# Fitting a minibinder to glucosamine-1-phosphate N-acetyltransferase

The binder covers a patch of loops, with adjoining helix and strand residues, on glucosamine-1-phosphate N-acetyltransferase from Pseudomonadota. Nonpolar side chains share this surface with two acidic residues and an arginine. Nothing here is measured: all structures and outcomes are computed.

Target sequence: MGDNISWPTLAVILAAGQGTRMRSQLPKVMHPVGNRPLLGHVLAAVEAAGIEQVAVVLGAGSRPVADYLQRVAPTARLFTQHEQLGTAHALLAARVALQAHEQGCVLVLFGDSPLISPQTLLQLRQTLIDGAAVAVAGFHTQHPGPYGRLLVEEGRLLAIREAKDASPQELAVGFCNGGVMGLRADTCLWLLERIDNQNAQGEYYLTDAVAMANSAGLQVTAVEVDEDDVLGVNDREQLHAAEQLFQQRRRQAVMQSGVSLMAADTVFFSADTQLASDVCIEPCVVFGPGVSVGSGVRVDAFSRLENIRLEQPLNEGVRHA

Starting binder, 63 residues in three helices: MDIREILKELLYELAKRYLKQRGRGGGISSDQLQIFMDWADKASIDDLIKMIILLIEKIMRNR

Predicted structure:
């Protein structure tokens, strides 16, 4: 029986997309949510999941992304996808890392999914430990739209059907591909090398690994996750939606940690904001990068803070009965 | 004009006065005041009153 402790894990983050719908000179994964690049959120989730081996696949000419990675993830291995030939092609750019990772799990993430949780990564890993060769994060939605459909039968994920290729019956399926995938390390390259580009886009789709694994008699499992956790950012409207979700989650988390927000909807956090318990935040406070607030501090309404440590010892004068 | 509108108008004027009184008001954008008033549109009467009291206290302490 497999042992959780002995399953080494490699995270491969695909960050090679051009991001043309952002209409920006800045690479897509460098756009900020909570003053942190999209890619930075994905890296933080990988770190919080305890995954130490990281590879990142970049597009050609991605110097700002590479410079960022040298600062925040200097041990990550960097690879380049030189042509936009699909997600399986992108993953194969990291072939050297995949070849060296012979045991355990490979988790494949996108650099444009900033709300991915470490819990989702651990669920995928556990599913592989439990016997799956391929695990796919899926979510339920009332509005499947352009999402790939997860075709499940008796607990088995049979295929990921791209919306463009789906029959009318398949289009009605409300269980959709979240984009995050786990593959058993000893099977990953074997599957990737058999994927072809015979499809409407002429691309090598990582999602074809599902059908390939099923044809080989391997176990393929879908893992149910929250739709918000796998939100992808491809345009400015989706970037705005990701910011709103980030702020909503941060507000809830800080209140649960013992912080009072007098008018929560008016307070905006950075990803790196640090607040001790018993902090009170008055309305319309904006936390720019690099702010920490010590216990018992009251942050004045309409403050815009950046690169500052607000500390005062908790004292009896602050805590009137 | 109902009680809610009166409280919101008072709150708006107090916020403007507090921001002016802090000096270097260039650090507070019109966007922050708009966000504050958007909150006030949804806030309970109790919360409006609590915020009015808070702003009065801040204005009086900074004299």

Residues numbered above 260 belong to the target, and all others named here belong to the binder. Initially, the binder's first helix lies against Phe302, its second stretches from Thr266 to Cys284 and Arg304, and its third covers Met262 and Pro283.

## Round 1: R22N and I28N

Q: Arg22 hydrogen-bonds to the backbone of target Ala301, while Ile28 has no stable contact. Does making both asparagine raise, lower or preserve binding?

A: Predicted binding is preserved, and the starting design stays. Neither asparagine engages the target, and Tyr18 loses its hydrogen bond to Asp300, so both bonds seem dispensable.

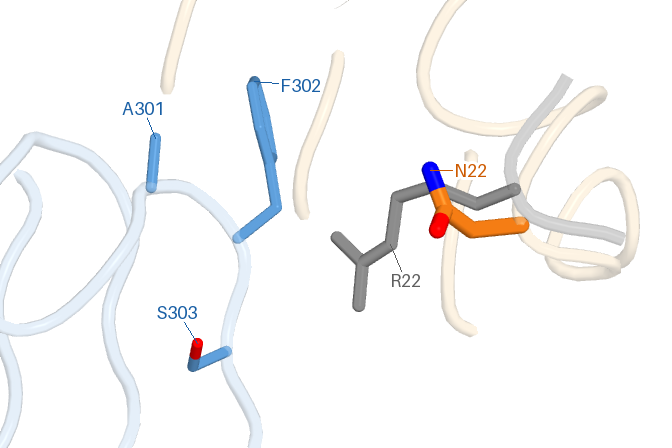
R22N near target Ala301, Phe302 and Ser303, with the old side chain gray, the new one orange and target residues blue. The close-ups each come from a single predicted structure, whose polar contacts are dashed; the text goes by what most predictions agree on, which may be fewer bonds.

## Round 2: D31F

Q: Asp31, in helix 2, makes no lasting target contact. How does phenylalanine there affect affinity?

A: No discernible effect is predicted. The ring finds no steady partner either, and the swap is dropped.

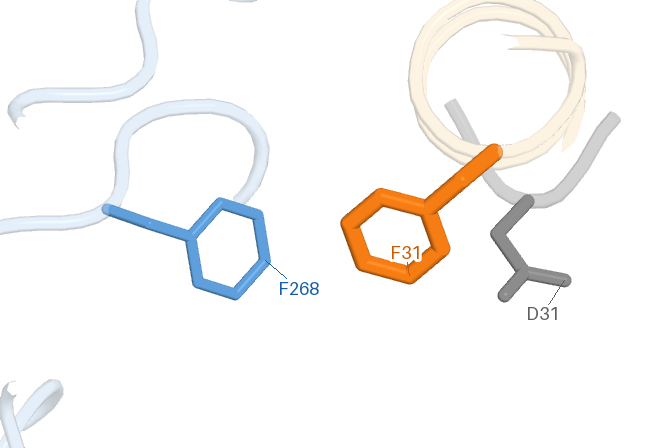
D31F near target Phe268.

## Round 3: D31F and F36L

Q: D31F returns alongside a leucine in place of Phe36, which rests on Pro283, Cys284 and Phe302. Should this pair be avoided?

A: No, it boosts predicted binding, and both swaps are kept. Leu36 sits against Cys284, while Phe31 grazes Val286. Since D31F alone is neutral, the smaller leucine probably fits better, perhaps with help from Phe31.

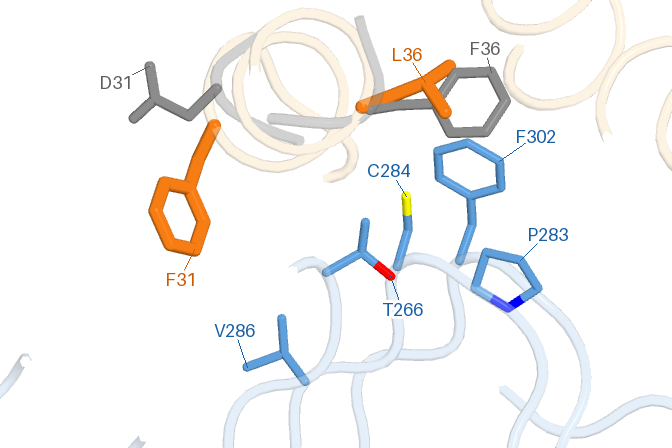
F36L and D31F near target Pro283, Cys284, Val286 and Phe302.

## Round 4: A15R, Q32E, M51G and L55R

Q: Ala15 and Leu55 skim Phe302, Gln32 hydrogen-bonds to the backbones of Cys284 and Phe302, and Met51 covers Pro283. Does this variant bind more tightly or more loosely than the best design so far?

A: Far more loosely, by prediction, and it is discarded. No reliable bound arrangement emerges. Three new charges around Phe302 and the lost methionine side chain could each contribute.

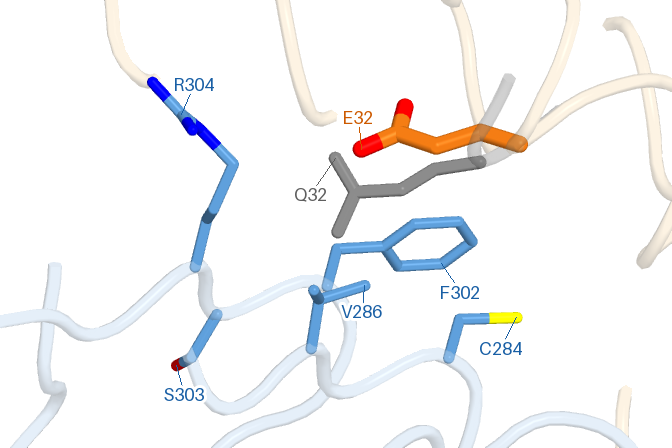
Q32E overlaid on the earlier design's pose, near target Cys284, Phe302 and Arg304.

## Round 5: L54F

Q: Leu54, in helix 3, lies against Met262 and Pro283. Does phenylalanine raise, lower or preserve binding?

A: It raises predicted binding greatly and is carried forward. Phe54 keeps both partners and also reaches Glu282 and Ala301, so the broad ring likely fills space that leucine leaves open.

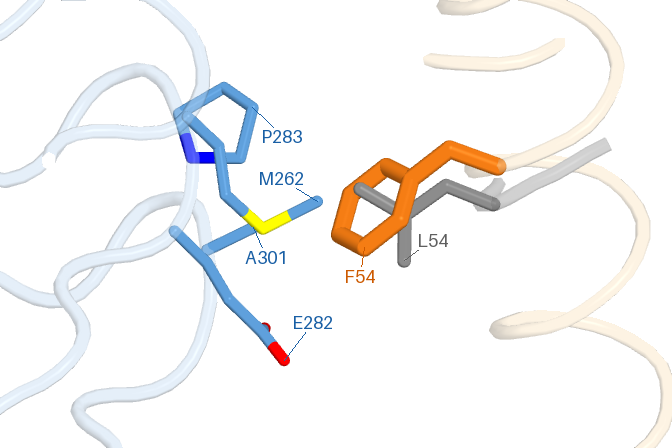
L54F among target Met262, Glu282, Pro283 and Ala301.

## Round 6: R61K

Q: Arg61, late in helix 3, only brushes target Arg319. What does lysine do to affinity?

A: Computed affinity hardly moves, so arginine stays. Lys61 has no stable contact, suggesting that the original touch matters little.

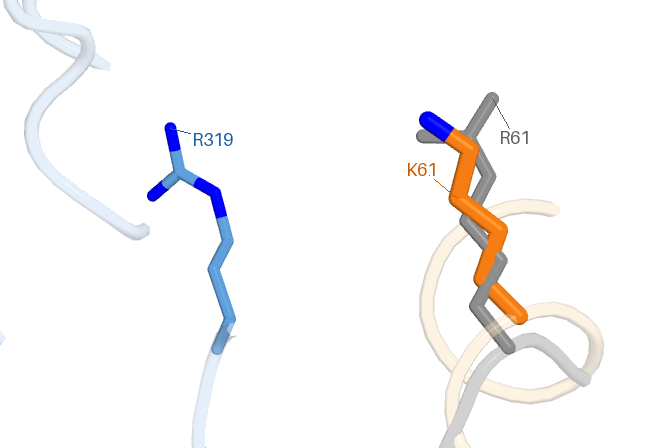
R61K near target Arg319.

## Round 7: F31M and R61N

Q: Phe31 lightly touches Val286, as Arg61 does Arg319. Should methionine and asparagine be avoided here?

A: Not necessarily: the pair is predicted to be neutral, though it is not adopted. Met31 settles against Arg304 and Asn61 has no steady partner. Both positions appear tolerant.

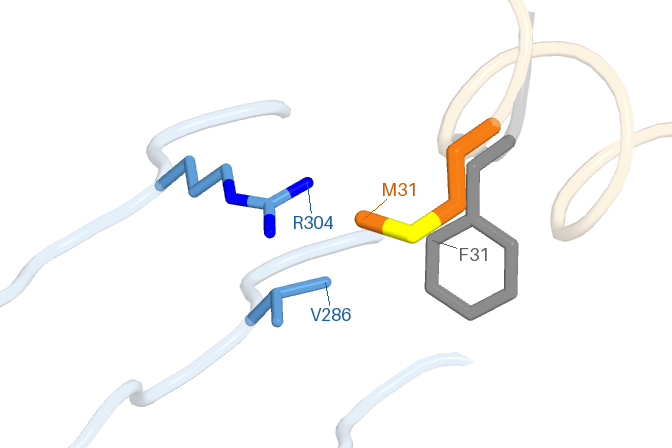
F31M near target Val286 and Arg304.

## Round 8: A15V, Y18N, F54R and L55K

Q: Tyr18 leans on Phe302, Ala15 and Leu55 graze it, and Phe54 meets Met262, Glu282, Pro283 and Ala301. Is binding tighter or looser after these swaps?

A: Modelled binding is far looser, with no dependable placement on the target, and the variant is dropped. Losing two rings while adding charges beside nonpolar surface is a plausible cause, but no single swap can be blamed.

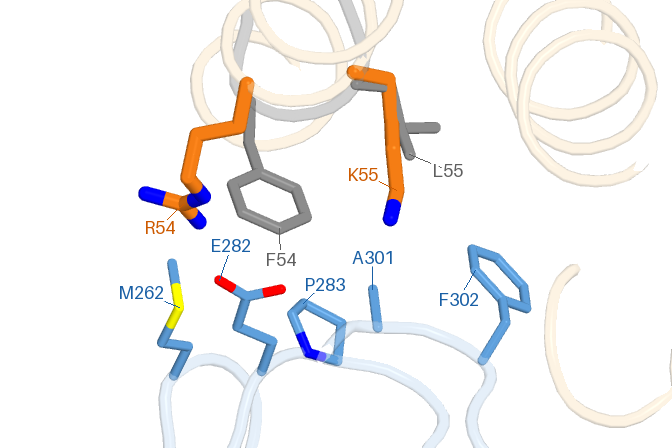
F54R and L55K overlaid on the earlier design's pose, near target Met262, Glu282, Pro283 and Phe302.

## Round 9: Q32V and I35Q

Q: Gln32 now hydrogen-bonds to the backbones of Cys284, Phe302 and Ser303 and rests on Val286 and Phe302. Ile35 covers Thr266 and Phe268. Do these swaps raise, lower or preserve binding?

A: They lower predicted binding sharply and are rejected, despite new contacts from Ala15 and Arg22. Val32 retains only Phe302, and Gln35 only Phe268. Valine may be too short to span its site, and glutamine too polar to replace isoleucine.

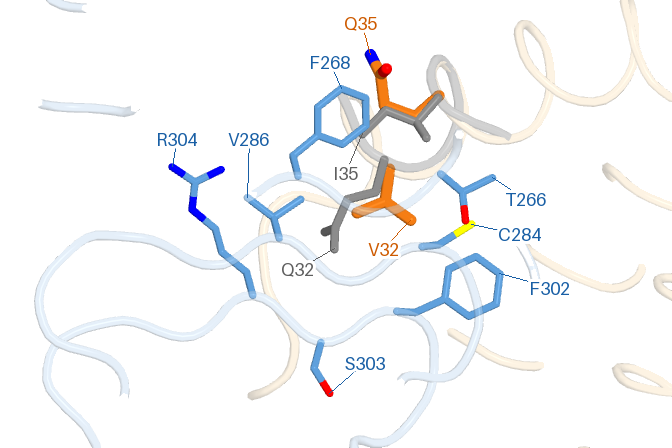
Q32V and I35Q near target Thr266, Phe268, Cys284 and Phe302.

## Round 10: L36V and N62Q

Q: Leu36 contacts Cys284, and Asn62 hydrogen-bonds to Arg319. How do valine and glutamine affect affinity?

A: Predicted affinity decreases, so neither is kept. Val36 touches Cys284 and Phe302, and helix 1 gains contacts, but Gln62 loses Arg319 and Gln32 loses Val286. Those losses, or valine's poorer suitability for helices, may be responsible.

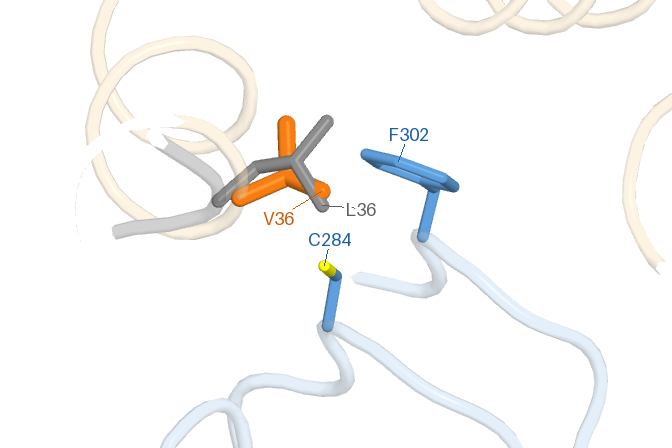
L36V near target Cys284 and Phe302.

## Round 11: R22E and L55I

Q: Arg22 bonds to the Ala301 backbone, and Leu55 just reaches Phe302. Should glutamate and isoleucine be avoided?

A: Not necessarily, as predicted binding is about the same, and the best design so far stands. Ile55 lies more fully against Phe302 while Glu22 gives up the bond, which again looks optional.

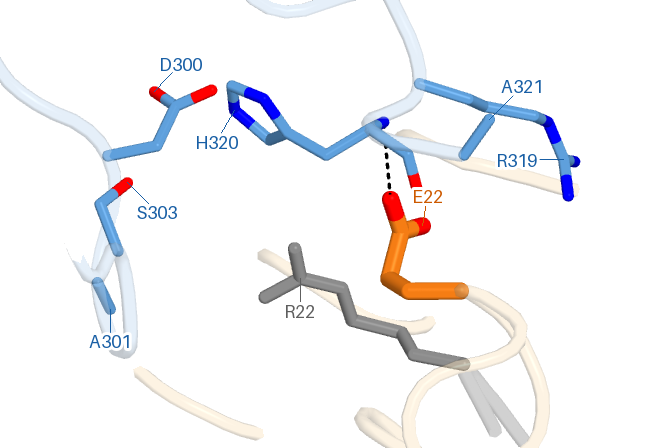
R22E near target Asp300, Ala301, Ser303 and Arg319.

## Round 12: L19M and K20R

Q: In helix 1, Leu19 presses on Phe302, while Lys20 has no regular target partner. Does this variant bind more tightly or more loosely?

A: More tightly, by prediction, and both swaps are kept. Met19 still meets Phe302, and Arg20 makes no steady contact. Ala15 now rests on Phe302, while Asp300 gains a hydrogen bond from Tyr18 and a salt bridge from Arg22. Flexible methionine may let the helix settle better, though its effect is not isolated.

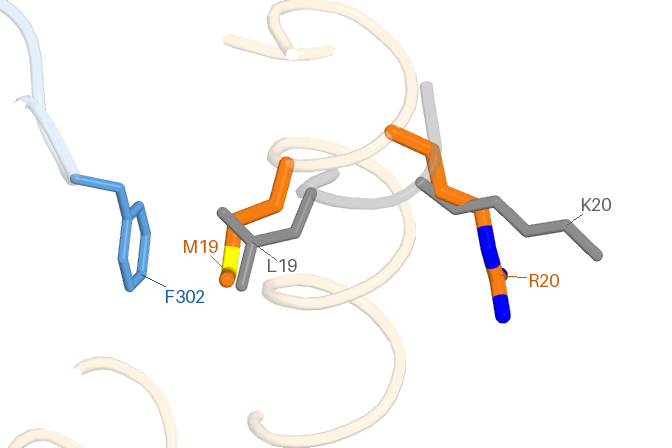
L19M and K20R with target Phe302.

## Round 13: Y18H, R24L, Q32F and L48Q

Q: Tyr18 bonds to Asp300 and touches Ala301 and Phe302. Gln32 bonds to the target backbone and lies against Phe302 and Arg304. Arg24, in a loop, and Leu48, in helix 3, lack stable contacts. Do these swaps raise, lower or preserve binding?

A: They raise predicted binding, and all are carried forward. Phe32 spreads across Cys284, Phe302, Ser303 and Arg304. His18 rests on Phe302, Leu24 grazes it, and Gln48 has no steady partner. Ile28 and Phe31 gain Arg304 and Leu55 closes on Phe302, while Arg22 loses its salt bridge. Broader packing seems to outweigh the lost polar bonds, but the credit belongs to the set.

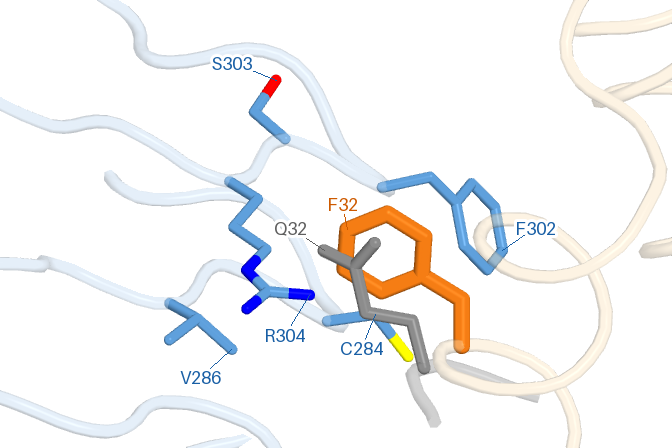
Q32F among target Cys284, Phe302, Ser303 and Arg304.

## Round 14: I28A

Q: Ile28 now lies against Arg304. What does trimming it to alanine do to affinity?

A: No clear change is predicted, and isoleucine stays. Ala28 loses the contact, which therefore seems to add little.

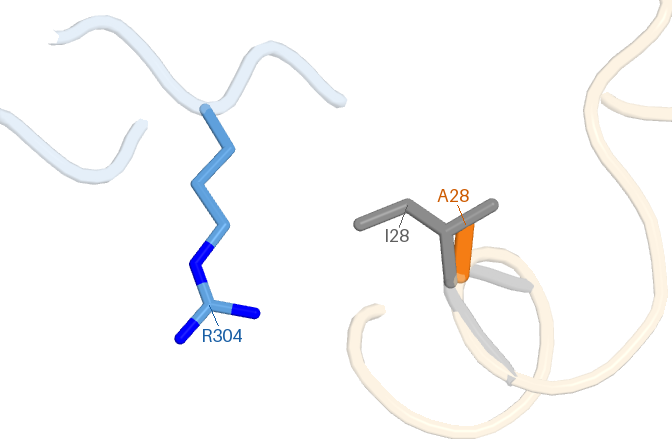
I28A near target Arg304.

## The resulting design

The overall best comes from round 13 and is predicted to bind far better than the start. It carries Y18H, L19M, K20R, R24L, D31F, Q32F, F36L, L48Q and L54F.

Final sequence: MDIREILKELLYELAKRHMRQRGLGGGISSFFLQILMDWADKASIDDQIKMIIFLIEKIMRNR

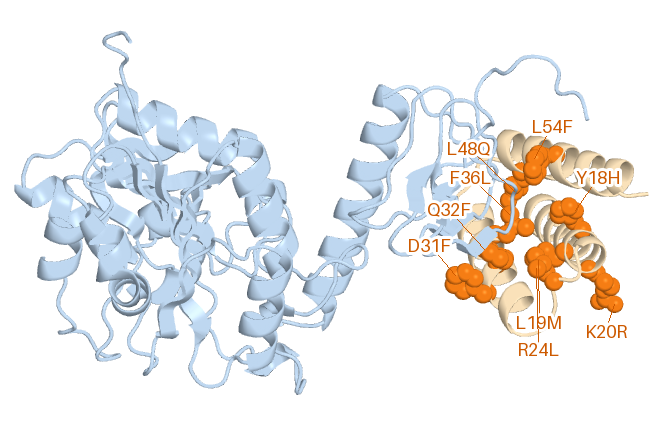
The final complex, with the target pale blue, the binder pale orange and side chains that differ from the start as orange spheres.

## What this target wants

The predictions favor broad nonpolar packing. The clearest case is phenylalanine at binder position 54, against Met262 and Pro283. The favored design also surrounds target Phe302 with Ala15, His18, Met19, Phe32 and Leu55, and sets a medium-sized leucine at 36 against Cys284. Ile35 and Trp39 cover Thr266, Met51 covers Pro283, and Lys58 pairs with Glu282 and Asp300, though none of these four is tested alone.

Positions 22, 28, 31 and 61 appear tolerant. The predictions disfavor combinations that put charges at 15, 32, 54 or 55, strip the side chain from 51, shorten 32 or 36 to valine, or make 35 polar.